The target is PTS glucose transporter subunit IIA from Niallia.

Target sequence: MLFKRKSKSVELYAVGNGDLIDIKGVKDQVFSSKLMGEGFAVLPSDGNVFSPIEGDVVSIFNTKHAIGLRSKNGIEILVHMGLDTVELNGEGFELFISENEKVAAGQQIAKMDLDLIKSNGKQTDIIVVITNSSEIKELSIINLGDNVKNSQLVGQINL

Starting minibinder: ESPLEEFEKLLKKLQKVKPELIVDDEELEKLEEEVEEFIDEFKGDPELAEILRFLLKKVKKKKKKKQ

In silico complex, binder last:
């Protein structure tokens, strides 16, 4: 078996079942221009949402559509559910976590009502951005364009 | 100047707050006012408003931790 010492890295997991896309494919310039940082998205086939990392819940948006996470290595991640979904004022989102709670990678953190979101004319992309991307060396995403399963390994952050 | 350009300027101001730099209460209050003014002026983009509120909350947590 290969015994390889890794430099500092954080593994990233799929936040849901669906199609894994490059952040540049998100139809919102704030995300697709990487203004918020490096990232990726899942176009979900169902409404179950899972943590992409092991860490802590550091914030929950008042409208429940976005969750801030932080890894032990100090990586800060925003999980943003849908596009323009702040306008739903919490409708269509159920959260299973609270601020300051510890989460495991692949732990379910939320549920989206995809039908309600779509009926309000909103996109359902589940977006993952590294909000402190200036503090990382590289984000590597594997299987871009593939259909992925929740909690499948999809990337790595090199520090 | 567009809403996205003004958002980017505020984003950069909020991102300049580093753990080792001291933001006094007056500077924090001014930054809060700028964020609220943006939110009032550009009510048609609630997504940007909530992102700025999130980032401002992070800055306030950093200040409390140092005190």
């Amino acid at each position: 078996m290969l015994f390889k010492r890794k430099s500092k890295s954080v593994e990233l997991y799929a936040v849901g079942n669906g199609d894994l896309i490059d952040i540049k494919g998100v139809k919102d310039q704030v995300f697709s221009s990487k203004l918020m940082g490096e990232g990726f998205a899942v176009l979900p086939s169902d409404g179950n949402v899972f943590s992409p990392i092991e860490g802590d819940v550091v914030s929950i948006f008042n409208t429940k559509h976005a969750i801030g996470l932080r890894s032990k290595n100090g990586i800060e991640i925003l999980v943003h559910m849908g596009l323009d979904t702040v306008e739903l004022n919490g409708e269509g989102f159920e959260l299973f976590i609270s601020e300051n709670e510890k989460v495991a990678a692949g732990q379910q953190i939320a549920k989206m009502d995809l039908d309600l979101i779509k009926s309000n004319g909103k996109q359902t992309d589940i977006i993952v951005v590294i909000t402190n991307s200036s503090e990382i060396k590289e984000l590597s995403i594997i299987n871009l364009g593939d259909n992925v399963k929740n909690s499948q390994l999809v990337g790595q952050i090199n520090l | 100047e567009s809403p996205l350009e003004e958002f980017e300027k505020l984003l950069k101001k909020l991102q300049k707050v580093k753990p080792e730099l001291i933001v006094d209460d007056e500077e924090l209050e001014k930054l809060e006012e700028e964020v609220e003014e943006f939110i009032d002026e550009f009510k048609g983009d609630p997504e940007l408003a909530e992102i700025l509120r999130f980032l401002l909350k992070k800055v306030k947590k950093k200040k409390k931790k140092k005190q």

Nothing here is measured in a lab: every structure and every outcome is a computed prediction.

## Position 66

What happens when the binder takes K to E at position 66? The mutation is predicted to be neutral, and the starting design remains the incumbent, the best so far. Neither side chain at this end of helix 3 keeps a steady contact with the target, which probably explains why reversing the charge matters so little.

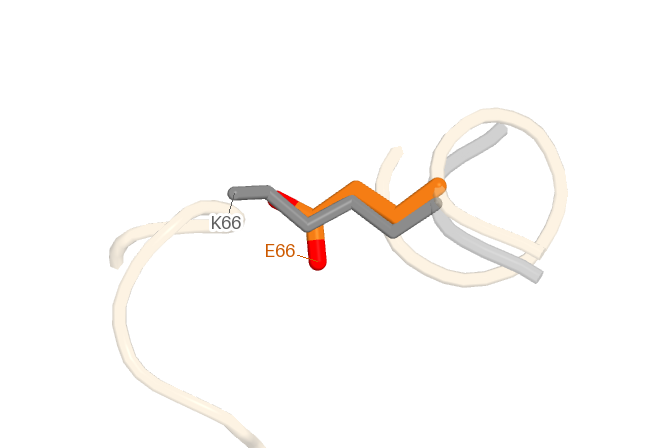
K to E at position 66, with the old binder laid onto the new pose and no target residue near enough to draw; close-ups show old side chains in gray, new ones in orange and target residues in blue. The close-ups each come from a single predicted structure, whose polar contacts are dashed; the text counts only contacts that most of the models share.

## Position 57

How does K to R at position 57 fare? It scores level with the incumbent, which stays. The binder's K57, in helix 3, forms a salt bridge with target E99, whereas R57 only grazes target S59 and I60. That salt bridge appears dispensable.

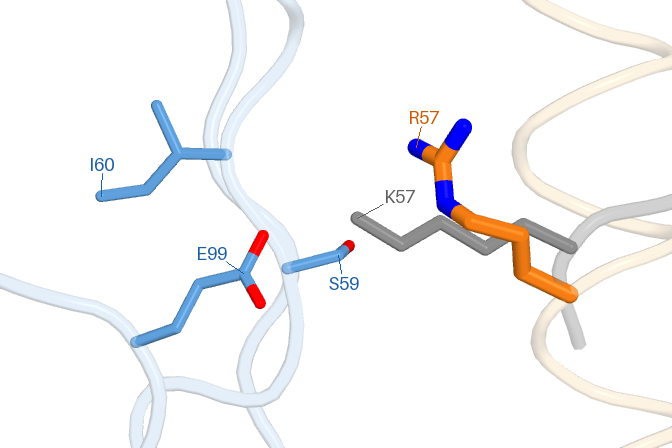
K to R at position 57, with target S59, I60 and E99.

## Position 11

What comes of L to Y at position 11? The prediction is essentially unchanged, so L stays. From helix 1, the binder's L11 rests on target L35. Y11 also reaches target M36 and hydrogen bonds to the backbone of target M36 and T131. The ring fits, but its added contacts bring no predicted benefit.

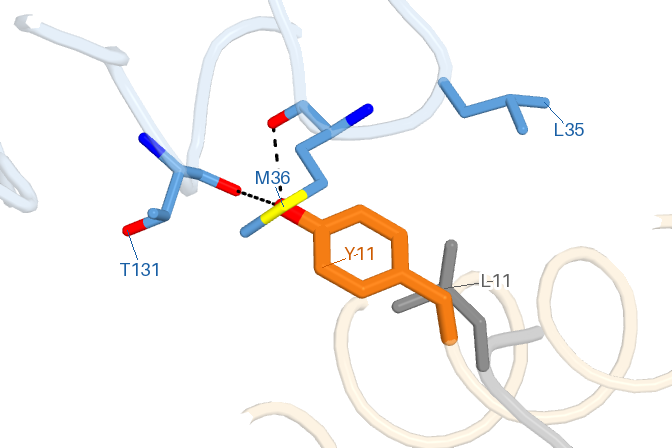
L to Y at position 11, with target L35, M36 and T131.

## Position 46

What is the effect of P to R at position 46? It is a predicted gain, and this design becomes the incumbent. The binder's P46, early in helix 3, lies against target V86 and E87. R46 keeps that packing and adds a salt bridge with E87 and hydrogen bonds to the V86 backbone and target N89. A long, positive hydrogen bond donor seems well suited to this acidic, polar edge.

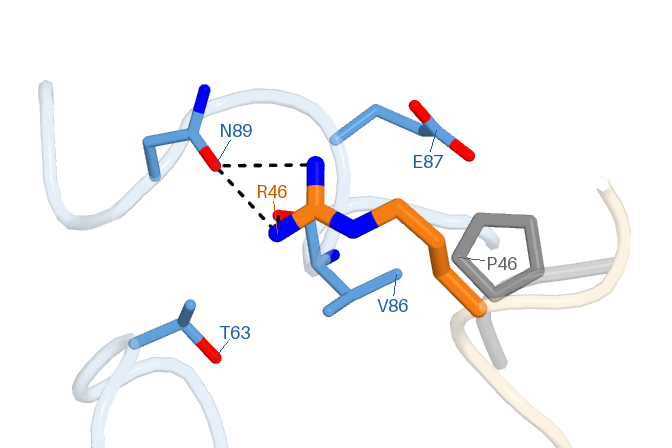
P to R at position 46, with target T63, V86, E87 and N89.

## Position 8

Does R behave the same way in E to R at position 8? This mutation is predicted to be neutral and is not kept. Both E8 and R8 lean from binder helix 1 onto target L35. They probably touch it through their carbon stems, making the sign of the charge unimportant.

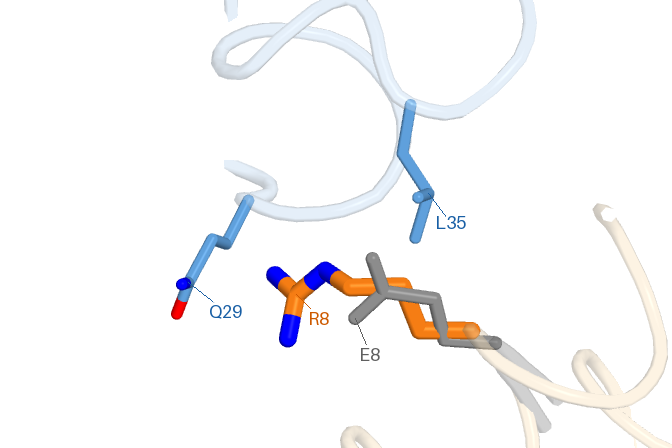
E to R at position 8, with target Q29 and L35.

## Position 51

What does I to L at position 51 do? It is predicted to stabilize the complex and gives a new incumbent. The binder's I51, midway along helix 3, contacts target M36, while L51 also reaches target V30 and F61. Moving the branch one carbon outward apparently fits this hydrophobic patch better. Neighbors adjust too: binder L4 gains target V30 and L35, while binder F7 loses L35.

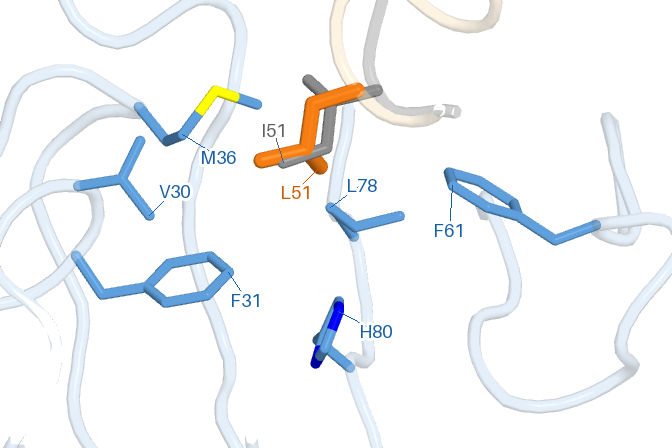
I to L at position 51, with target V30, F31, M36, F61, L78 and H80.

## Position 7

Where does F to M at position 7 leave the design? It scores below the incumbent, so F stays. In helix 1, the binder's F7 covers target V30 and M36, but M7 holds only V30. Binder L4 and L48 also slip off V30, and new hydrogen bonds from binder Q15 to the target backbone do not compensate. The broad ring may support the surrounding packing better than a flexible chain.

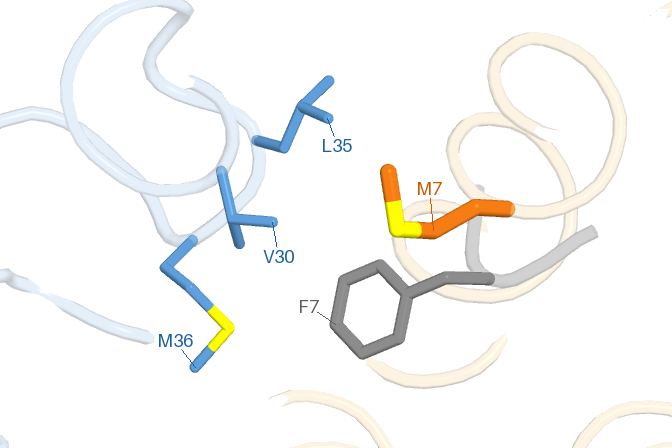
F to M at position 7, with target V30, L35 and M36.

## Position 51 again

What follows from L to N at position 51? The result is a large predicted loss, and L is retained. Binder N51 keeps target M36 but gives up target V30 and F61. N is close to L in shape, so the likely cost is placing a polar amide among hydrophobic groups that offer it little hydrogen bonding.

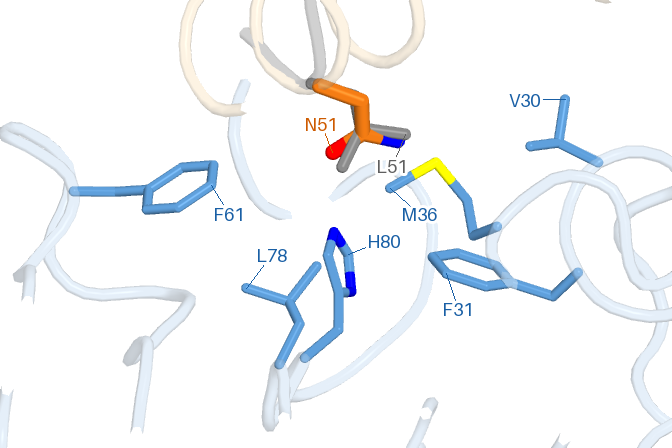
L to N at position 51, with target V30, F31, M36, F61, L78 and H80.

## Positions 7, 51 and 55

How do F to Y at position 7, L to F at position 51 and L to N at position 55 work together? They score far below the incumbent and are dropped. All of the original binder residues touch target M36, and the variant cannot be placed reliably on the target. Crowding or added polarity around M36 could be responsible, but no single mutation can be blamed.

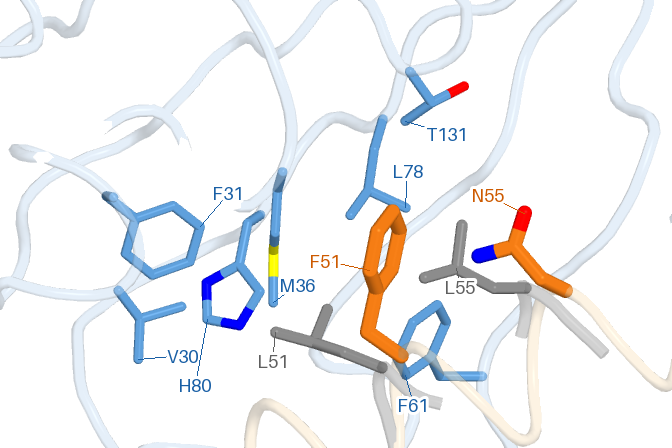
L to F at position 51 and L to N at position 55, with target V30, F31, M36, F61, L78, H80 and T131.

## Position 54

What about F to I at position 54? It is predicted to be strongly deleterious, and the incumbent stands. The binder's F54 spreads from helix 3 across target S59, F61 and L78. With I54 the pose is too uncertain to read contacts from. Since both residues are hydrophobic, the flat shape and reach of the ring are probably what matter.

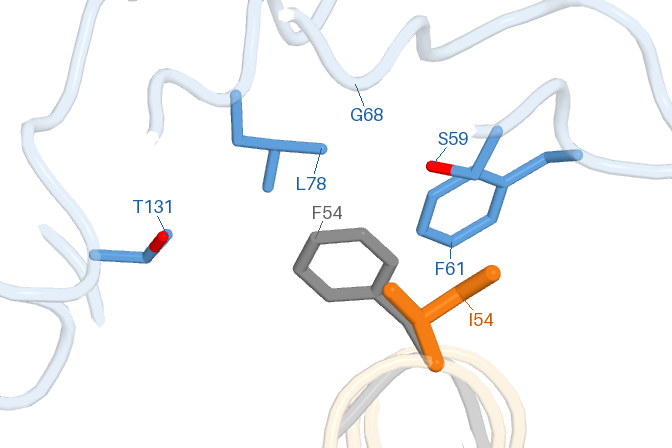
F to I at position 54, with target S59, F61, G68, L78 and T131.

## Positions 4, 11 and 50

What results from L to R at position 4, L to F at position 11 and E to Q at position 50? The set is predicted to destabilize the complex greatly and is discarded. Binder R4 trades packing on target Q29, V30 and L35 for a hydrogen bond to target S33. Binder F11 adds target M36, and Q50 keeps target F61 and V86. Elsewhere, binder F7 and L51 lose V30. Weakened hydrophobic packing is a plausible cause, though the mutations' separate effects are unknown.

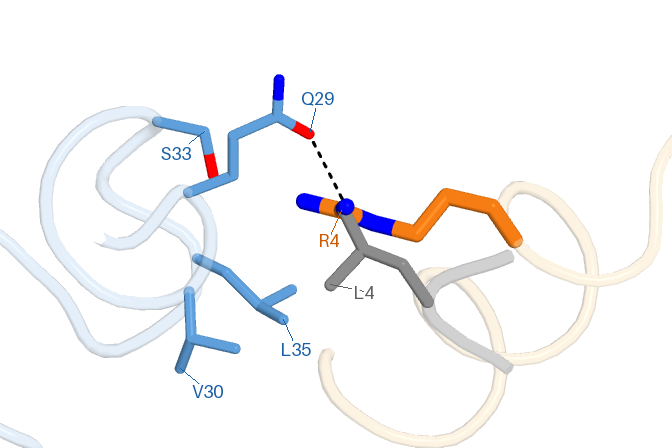
L to R at position 4, with target Q29, V30, S33 and L35.

## Position 55

How does the design respond to L to M at position 55? It scores above the incumbent and replaces it. Both side chains reach from binder helix 3 to target M36. Nearby, binder L11 gains M36, F7 shifts from M36 to target L35, and L4 and L48 leave target V30. The flexible M may let this cluster settle better, but the contacts give no clear explanation.

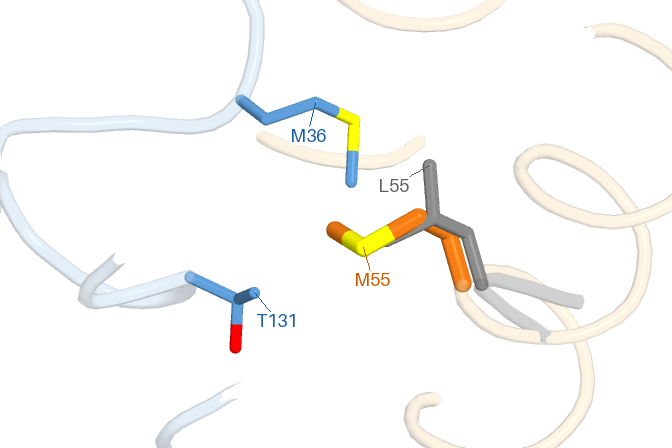
L to M at position 55, with target M36 and T131.

## Position 8 again

What does E to F at position 8 bring? It brings a large predicted loss, so E stays. Binder F8 still touches target L35, but binder F7 loses L35, and binder L51 and M55 both lose target M36. Given that flexible E and R are both tolerated here, the rigid ring may be pushing the central packing out of place.

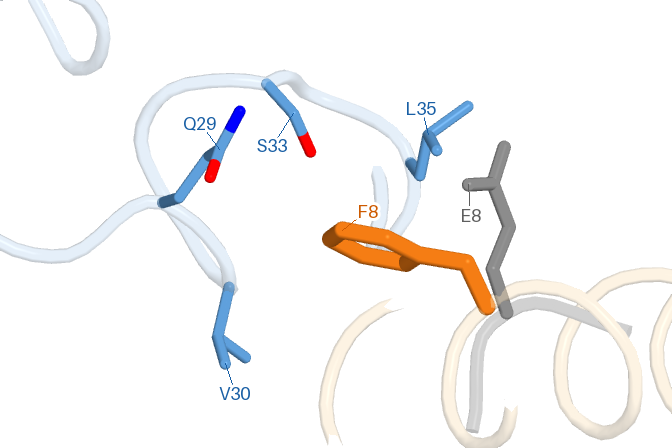
E to F at position 8, with target Q29, V30, S33 and L35.

## Positions 47, 57 and 58

What is the outcome of E to Q at position 47, K to F at position 57 and K to L at position 58? Together these helix 3 mutations are predicted to be beneficial, and all enter the incumbent. Binder E47 hydrogen bonds to target H80 but sits near the like charge of target D84. Uncharged Q47 instead packs against D84 and hydrogen bonds to its backbone and to target D28.

Binder K57 has no steady contact by now, whereas F57 rests on target S59. Binder L58 gives up K58's salt bridge with target E76 and hydrogen bond to target T131, only brushing the surface. Relieved repulsion and new packing may outweigh those losses, but the credit belongs to the set.

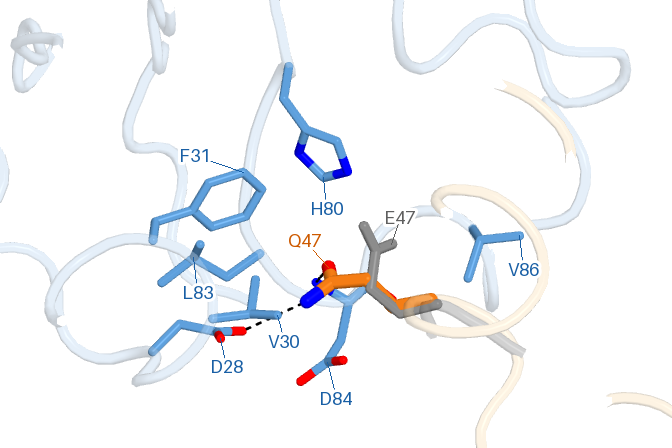
E to Q at position 47, with target D28, V30, F31, H80, L83, D84 and V86.

## Positions 11, 47 and 62

How do L to V at position 11, Q to W at position 47 and K to R at position 62 fare? This design scores far below the incumbent and is set aside. The shorter binder V11 hardly reaches target L35 and M36. Binder W47 lies against target D28 and V30 without Q47's hydrogen bonds, while R62 preserves a salt bridge with target E76. The first two mutations look the likelier causes, though neither is tested alone.

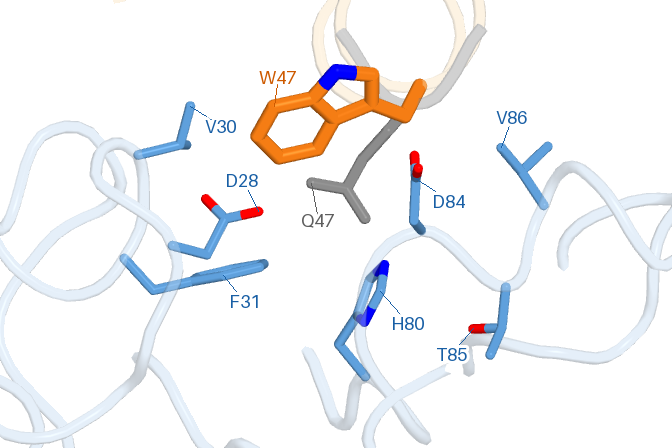
Q to W at position 47, with target D28, V30, F31, H80, D84, T85 and V86.

## Positions 51, 55 and 62

What happens with L to Y at position 51, M to T at position 55 and K to L at position 62? The combination is predicted to be strongly deleterious and is not kept. In the incumbent, binder L51 and M55 contact target M36, and K62 pairs with target E76. No dependable pose emerges for the variant. Reshaping the packing while removing a salt bridge may be too disruptive, but the effects cannot be separated.

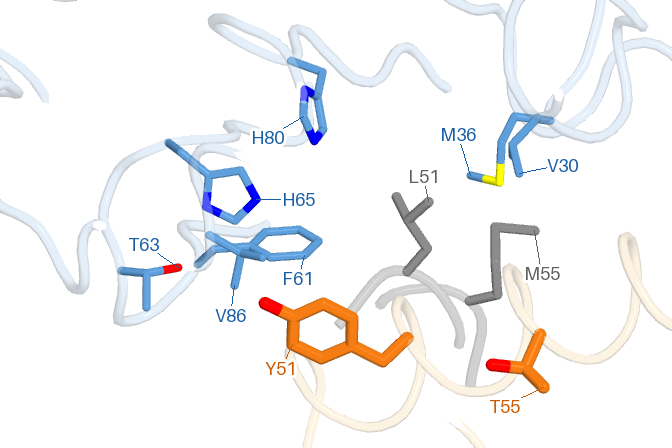
L to Y at position 51 and M to T at position 55, with target V30, M36, F61, T63, H65, H80 and V86.

## Positions 7, 11 and 50

What comes of F to Y at position 7, L to D at position 11 and E to D at position 50? The incumbent stays, as this is a large predicted loss. Binder F7 and L11 together cover target V30, L35 and M36, and E50 rests on target F61. The variant's placement is uncertain. A charge at position 11 would plausibly suit that hydrophobic surface poorly, though the other mutations may contribute.

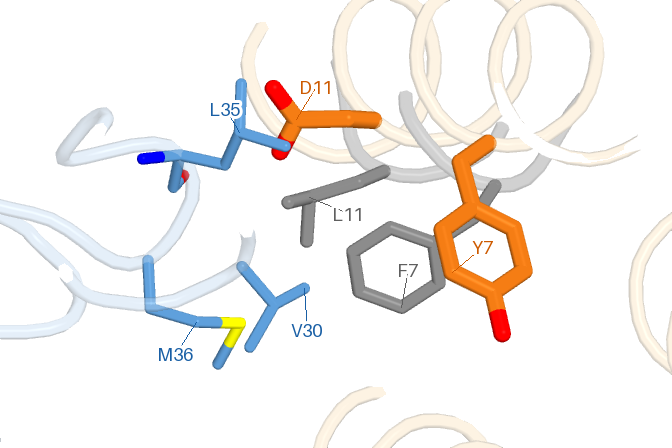
F to Y at position 7 and L to D at position 11, with the variant laid onto the earlier design's pose beside target V30, L35 and M36.

## Positions 19 and 49

What do P to A at position 19 and A to I at position 49 do? The pair is a predicted gain and becomes the incumbent. Neither binder position steadily touches the target before or after, although binder K18 gains a salt bridge with target E76. Removing P from helix 1 or adding bulk to helix 3 might adjust the binder's fold, but direct contacts do not explain the result.

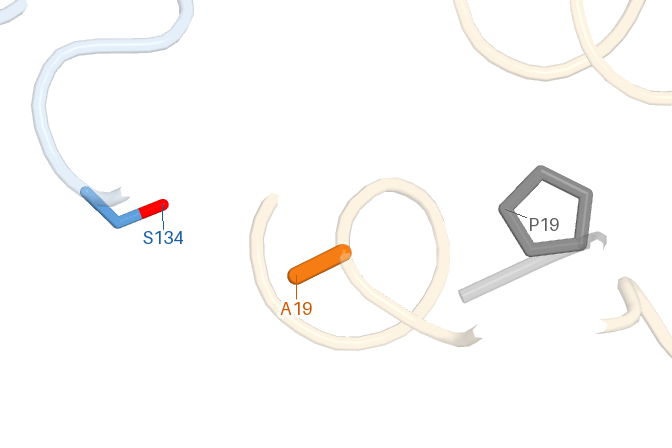
P to A at position 19, with the old binder laid onto the new pose beside target S134.

## The overall best

This last incumbent is the best design, scoring far above the start with a confidently predicted interface. It carries A19, R46, Q47, I49, L51, M55, F57 and L58.

Final sequence: ESPLEEFEKLLKKLQKVKAELIVDDEELEKLEEEVEEFIDEFKGDRQLIELLRFMLFLVKKKKKKKQ

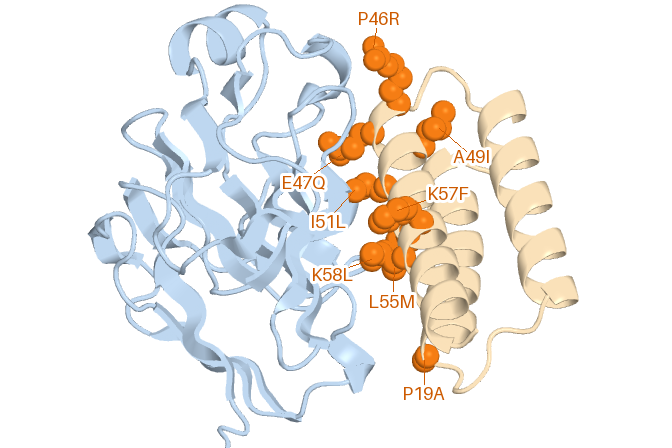
The whole final complex, with the target in pale blue, the binder in pale orange and side chains that differ from the start as orange spheres.

## What this target wants

The predictions favor a well-fitted hydrophobic center over target V30, L35, M36 and F61. Binder helix 3 supplies L at position 51, an aromatic F at 54 and a flexible M at 55. Helix 1 supplies F at position 7 and L at 11, where Y is also tolerated.

At the polar edge, they favor R at binder position 46, facing target V86, E87 and N89. Uncharged Q at 47, beside target D28 and D84, is favored as part of a set with F57 and L58. A19 and I49 likewise have support only as a pair.

The predictions argue against a polar N at binder position 51, replacing the rings at 7 and 54 with M and I respectively, and a bulky F at 8. Combinations that bring polar groups or larger rings into the center also fare badly. Charge reversal at 8 or 66 is predicted to matter little, and added contacts do not always mean a predicted gain.